Interviewer: The target is protein FanG from Escherichia coli.

Target sequence: QGATKSVQVPIRTEVKIPTCQLEIDSSIDFSFVKIEDIISSRATSKEANLNFRCDAHVDNVRIMFVPGSNRTSSDKRVMHSGTTGLGYSLQWSRASSGYSDIGFNTQYQWSDSDAYQNLLSGKLRLKPVSFPGESLSKEGKVSSTINIEVTYD

Starting minibinder: MEFELIFSDPENIEILDVEEEKYSEDGDYYLVRIKYRSKKNGNIYYLEIYIFKDGRHIFKERIVLPLI

Computed backbone of the complex, before any changes:
Amino acid sequence: QGATKSVQVPIRTEVKIPTCQLEIDSSIDFSFVKIEDIISSRATSKEANLNFRCDAHVDNVRIMFVPGSNRTSSDKRVMHSGTTGLGYSLQWSRASSGYSDIGFNTQYQWSDSDAYQNLLSGKLRLKPVSFPGESLSKEGKVSSTINIEVTYD
Amino acid sequence: MEFELIFSDPENIEILDVEEEKYSEDGDYYLVRIKYRSKKNGNIYYLEIYIFKDGRHIFKERIVLPLI
Repeated sequence: QGATKSVQVPIRTEVKIPTCQLEIDSSIDFSFVKIEDIISSRATSKEANLNFRCDAHVDNVRIMFVPGSNRTSSDKRVMHSGTTGLGYSLQWSRASSGYSDIGFNTQYQWSDSDAYQNLLSGKLRLKPVSFPGESLSKEGKVSSTINIEVTYD
Repeated sequence: MEFELIFSDPENIEILDVEEEKYSEDGDYYLVRIKYRSKKNGNIYYLEIYIFKDGRHIFKERIVLPLI
């Protein structure tokens, strides 16, 4: 057994937390939508602006749209509103691109570059639709939510 | 605790709550949950930080969009 001298340097791991501003319009108000328009897939879509900016370097910005109801159609294209027969479909447009259909509970890349000093912008387009496998016949107030989760490194 | 958490802009945030837990039975990572208010826009944010044994970390931030 040989004598060995070692120098222990106390190392404290720092985790720097960027301050990121994820901002969206406060709500989407569909006001009044006729049931026959929903069933015929002719209901008017409504838009919301979505922006993300960080004050420090971040990588690999990803986004996922999670229904407050925790329910979707089998293809994940329609979220359940919480009201029998009524759902919503979602399209998403990144800054300079057109709209594409999105799946709920599915993660998408928002940028390959970091958001530091750049604004990641986009628009959501939501449309009331029939929820597959359910009949929509009751009128009334509907209140639903979408959780928007942004993950970054 | 082997970590120091440092906000990049501490003067413009108000920490409302911090919860920490060692996640999983094998201790593969720590999860820190922070509820804070931005002084710049008044919004409340729910931030999760996953800190792995190899030093990697992942941030997750959530906001809610009401449909009415």

Designer: All structures and binding effects discussed here come from computational prediction, not from laboratory measurement.

Interviewer: What does E2N/I6R/P66Q do to the binder?

Designer: Predicted binding is about the same, so the starting sequence remains the working design. In the binder's first strand, N2 gains backbone hydrogen bonds with target I11 and T13, and R6 forms a salt bridge with target E14. In its fifth strand, Q66 adds hydrogen bonds to target S143 and the S26 backbone. Together, these extra contacts bring no net benefit.

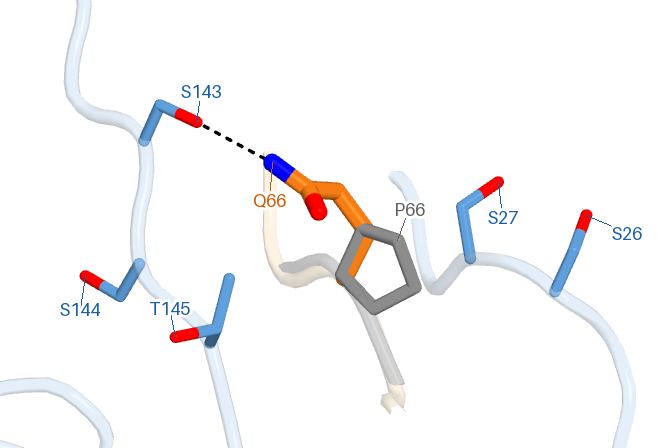
P66Q near target S26, S27 and S143, with the old side chain gray, the new one orange and target residues blue. Dashes in these pictures mark polar contacts in a single prediction; only those that persist from model to model count as bonds in the text.

Interviewer: How about E4Q/Y45F/L67M?

Designer: Modelled binding hardly changes, and none is kept. Q4 removes a negative charge beside target E14, but F45 lacks the hydroxyl that bonded to the target's L22 backbone. M67 stays against target Y88, L126 and I146, trading I28 for M79 and T145. Gains and losses may cancel.

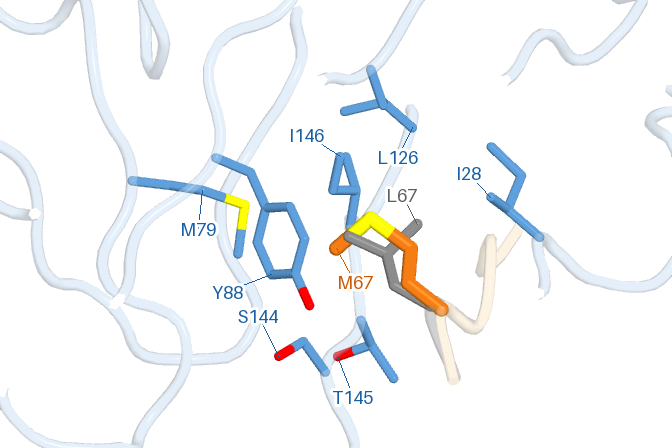
L67M among target I28, M79, Y88, L126 and I146.

Interviewer: And P66K alone?

Designer: It is predicted to bind slightly more tightly and becomes the working design. K66 keeps proline's contact with target S27 and backbone bond with I28, and adds a backbone bond with S26. Proline has no amide hydrogen to donate, so restoring one plausibly helps the strands pair. Q66 made that bond too without a net gain, though it came with other mutations.

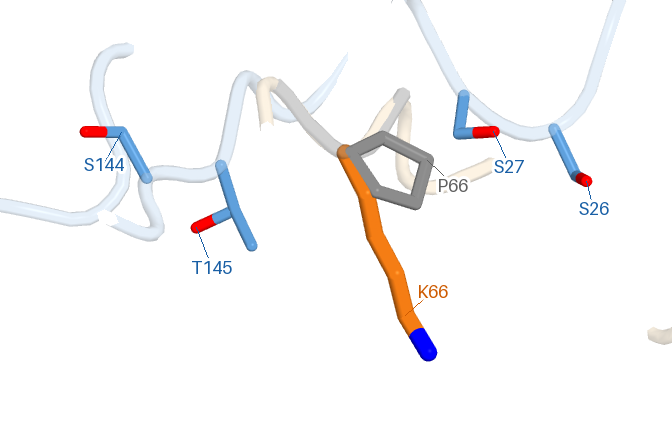
P66K beside target S26, S27, S144 and T145.

Interviewer: What comes of E4Y/F59W/V64S?

Designer: That design is predicted to bind far more weakly and is dropped. Y4 loses glutamate's salt bridge with target R12. The bulkier W59 retains target P18, Y152 and D153 but loses I17, while S64 exchanges packing against target T145 for a hydrogen bond to N147. Binder I51 and L65 also lose touch with target V15 and I148, respectively. Poorer hydrophobic packing is a likely cause, but no single mutation can be blamed.

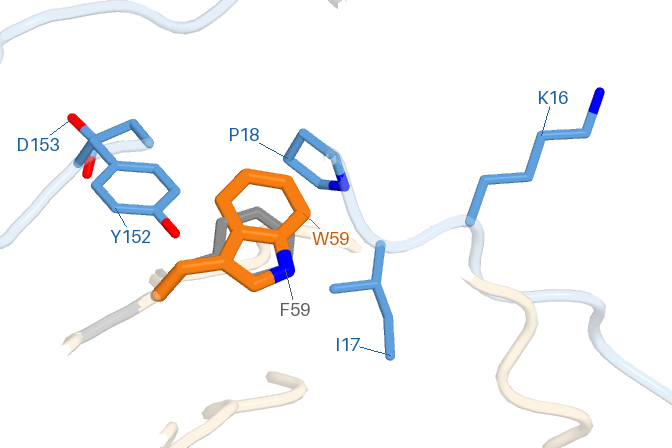
F59W with target I17, P18, Y152 and D153.

Interviewer: What if K66D reverses the charge?

Designer: Predicted affinity holds level, and K66 stays. Aspartate makes the same backbone bonds with target S26 and I28 and still rests against S27. This suggests that the backbone matters more here than the charge.

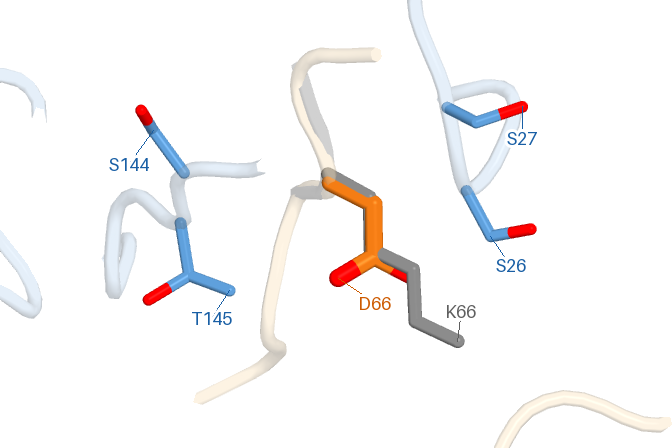
K66D beside target S26, S27, S144 and T145.

Interviewer: How does E4K/N41L fare?

Designer: Slightly tighter binding is predicted, so both join the working design. K4 gives up the salt bridge with target R12, but lies against R12 and E14 and removes the like-charge pairing with E14. In a binder loop, N41 only grazed target Q21 and E23, whereas leucine settles against Q21. Either charge relief or added packing could account for the gain.

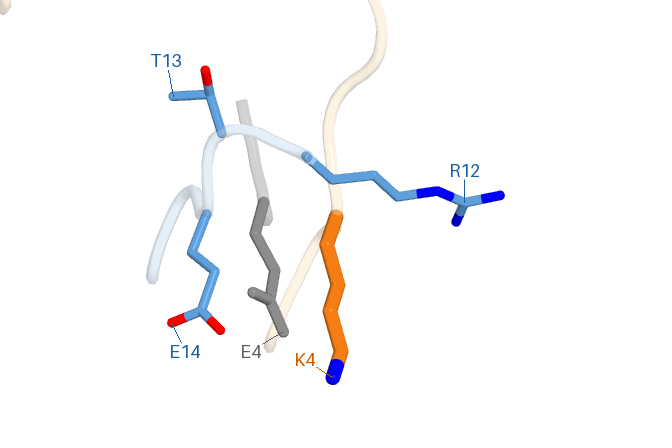
E4K alongside target R12, T13 and E14.

Interviewer: What about I58S?

Designer: It makes no appreciable difference to computed binding and is set aside. Binder I58, in the fifth strand, has little contact with the target. Serine hydrogen-bonds to target D153 and the Y152 backbone, but neighbouring binder F59 loses its contact with D153. New polar bonds may do little more than replace bonds to water.

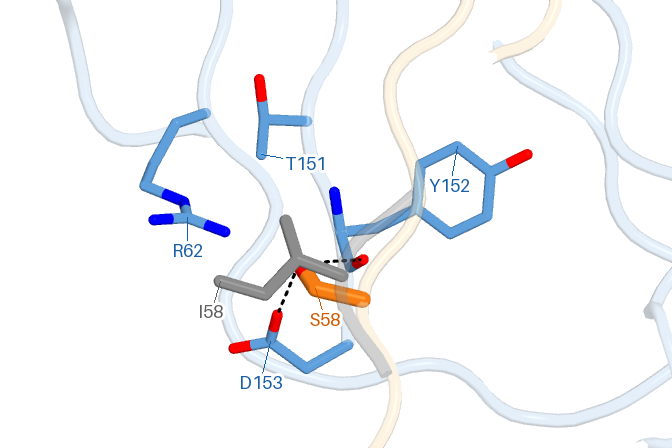
I58S near target R62, T151, Y152 and D153.

Interviewer: And K4H?

Designer: The variant is expected to bind about equally well, so lysine remains. Histidine preserves the contacts with target R12 and E14 and the backbone bonds with T13 and V15. It adds a hydrogen bond to R12, with no evident advantage.

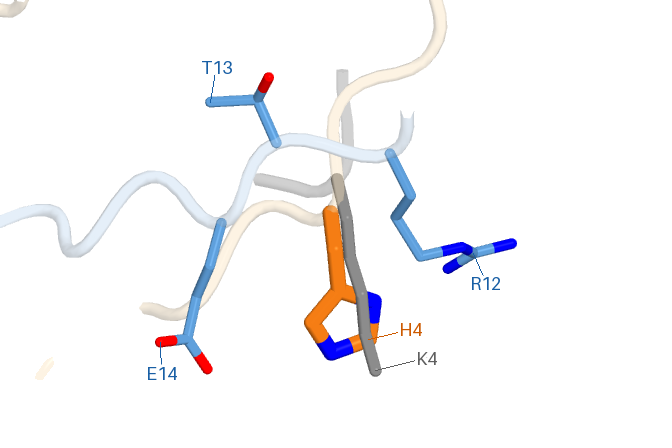
K4H alongside target R12, T13 and E14.

Interviewer: What happens with K4H/L65K?

Designer: Predicted binding is again much the same, and neither is adopted. H4 keeps lysine's contacts. Binder L65 sits against target I24, S27, I28, I146 and I148; K65 loses I148 but reaches D25 and S26, bonding to the D25 backbone. Lysine's long hydrocarbon stem may stand in for leucine while its charged tip finds a polar partner.

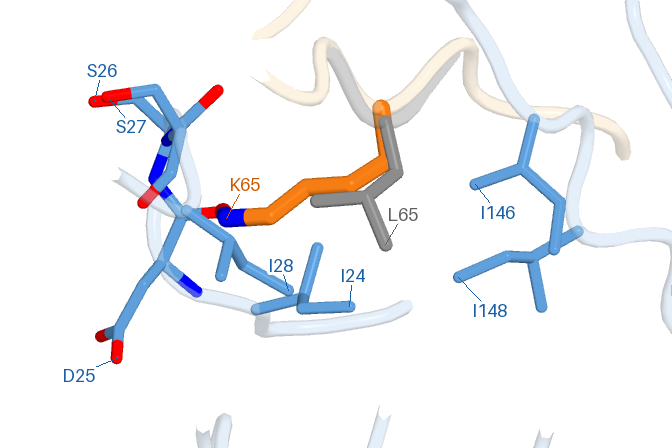
L65K among target I24, D25, I28, I146 and I148.

Interviewer: Where does F3V lead?

Designer: To essentially unchanged modelled affinity, so F3 stays. The phenylalanine ring, in the first strand, lies on target T13 and V15, which the smaller valine scarcely reaches. Binder K4 meanwhile gains a salt bridge with target E14. Either the ring contributes little, or nearby adjustments compensate.

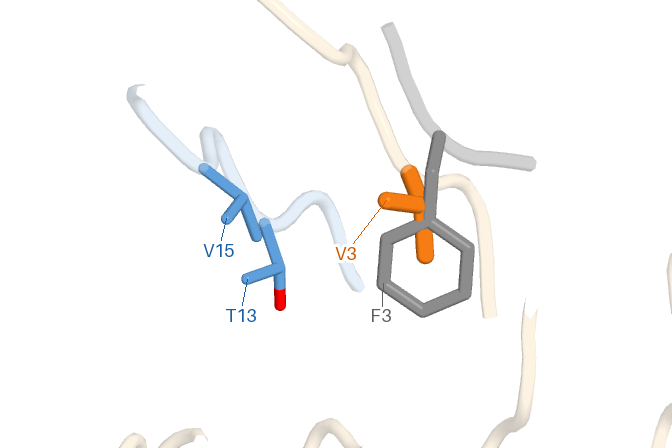
F3V opposite target T13 and V15.

Interviewer: And the same substitution further along, F7V?

Designer: Binding is predicted to be no tighter or weaker, and F7 is retained. Valine gives up most of the ring's contact with target I17, while binder I6 and I13 pick up target K16 and P18, respectively. This ring also seems individually dispensable.

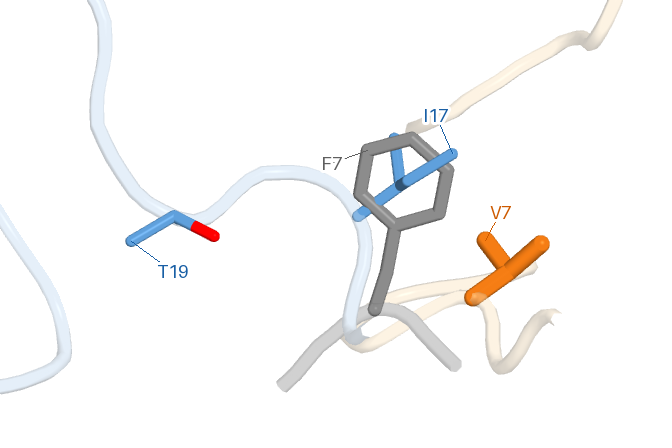
F7V near target I17 and T19.

Interviewer: The next step is K40R/H57S/I68N. What is the result?

Designer: The combination is predicted to bind slightly more tightly, and all three are carried forward. Binder loop residue K40 had no stable partner, whereas R40 forms a salt bridge with target E23, despite lying near the target's positive R53. S57 loses histidine's contact with target V15. N68 keeps the backbone bonds with target I28 and F30 but sheds isoleucine's packing against D29. The salt bridge is a plausible contributor, though this step does not isolate it.

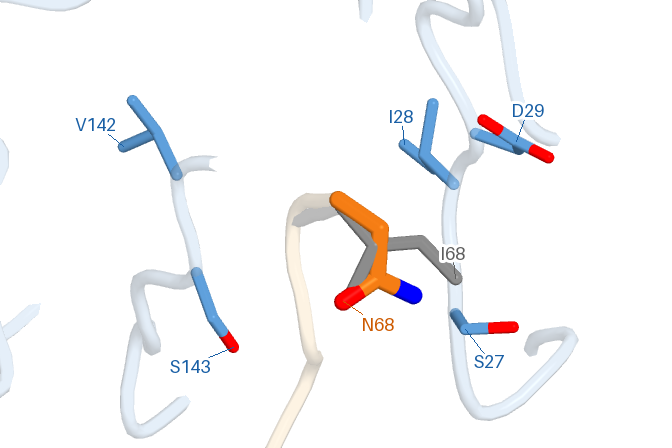
I68N near target S27, I28, D29, V142 and S143.

Interviewer: What does F3Y do?

Designer: Computed binding stays about where it was, and the working design keeps F3. Tyrosine covers target T13 and V15 as phenylalanine does, and its hydroxyl finds no new partner on the target.

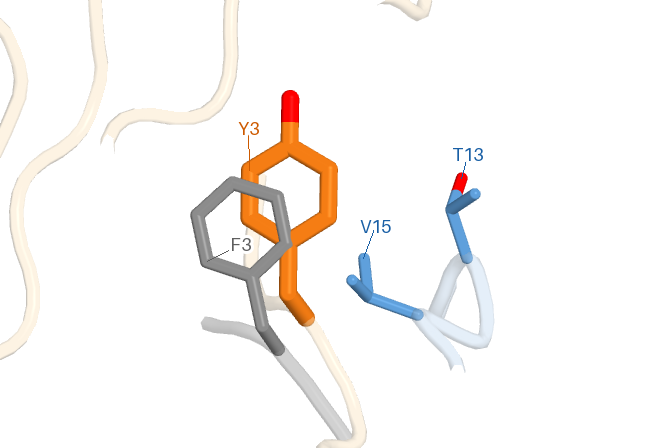
F3Y opposite target T13 and V15.

Interviewer: And L65V?

Designer: The prediction is for slightly tighter binding, and valine is kept. It holds on to target I24, I28, I146 and I148, and touches S26 instead of S27. Nearby, binder L67 trades target F30 for M79, and binder N68 gains a hydrogen bond to target S27. Valine's branched shape favors strands, so it may suit this backbone while still fitting among the isoleucines.

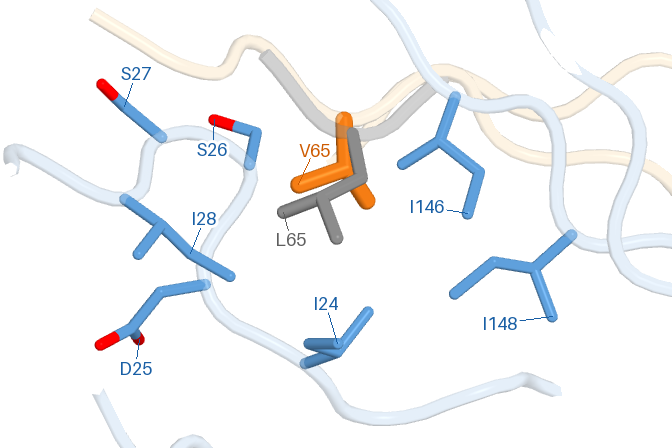
L65V among target I24, S26, I28, I146 and I148.

Interviewer: Which design is best overall?

Designer: The one carrying E4K/K40R/N41L/H57S/L65V/P66K/I68N. Although each accepted step was slight, it is predicted to bind far more tightly than the start, and its modelled interface is a confident one.

Final sequence: MEFKLIFSDPENIEILDVEEEKYSEDGDYYLVRIKYRSKRLGNIYYLEIYIFKDGRSIFKERIVVKLN

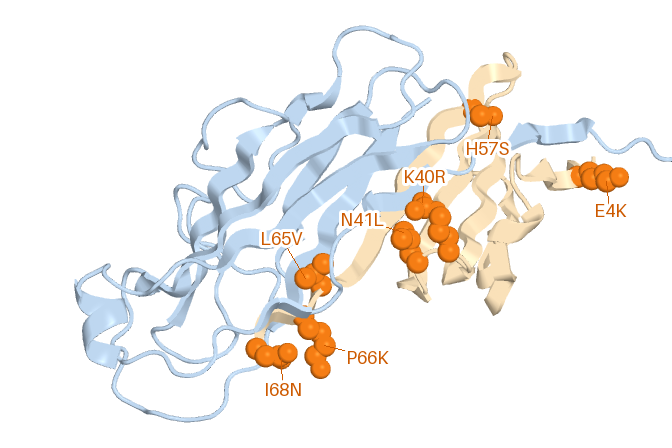
The final complex, with the target pale blue, the binder pale orange and side chains that differ from the start as orange spheres.

Interviewer: So what does FanG want from a binder?

Designer: The predictions favor backbone pairing along two binder strands. The first pairs with target T13 to I17, and the fifth with target S144 to Y152 and S26 to F30. Hydrophobic side chains accompany that pairing: binder L5, I49 and I51 meet the target's V15 and I17 patch, binder F59 meets target I17, P18 and Y152, and binder I63 meets target L22 and I24. Valine is favored at binder position 65, and leucine at 67 fits against target Y88, L126 and I146.

At binder position 66, a free backbone amide appears useful with either charge. Lysine or histidine suits position 4, and R40 and L41 complement target Q21 and E23, although those gains came in combinations. The aromatic rings at binder positions 3 and 7 can each be spared, and extra hydrogen bonds often bring no predicted gain. The combination to avoid is E4Y/F59W/V64S and, by inference, changes that loosen hydrophobic packing at several places along the fifth strand.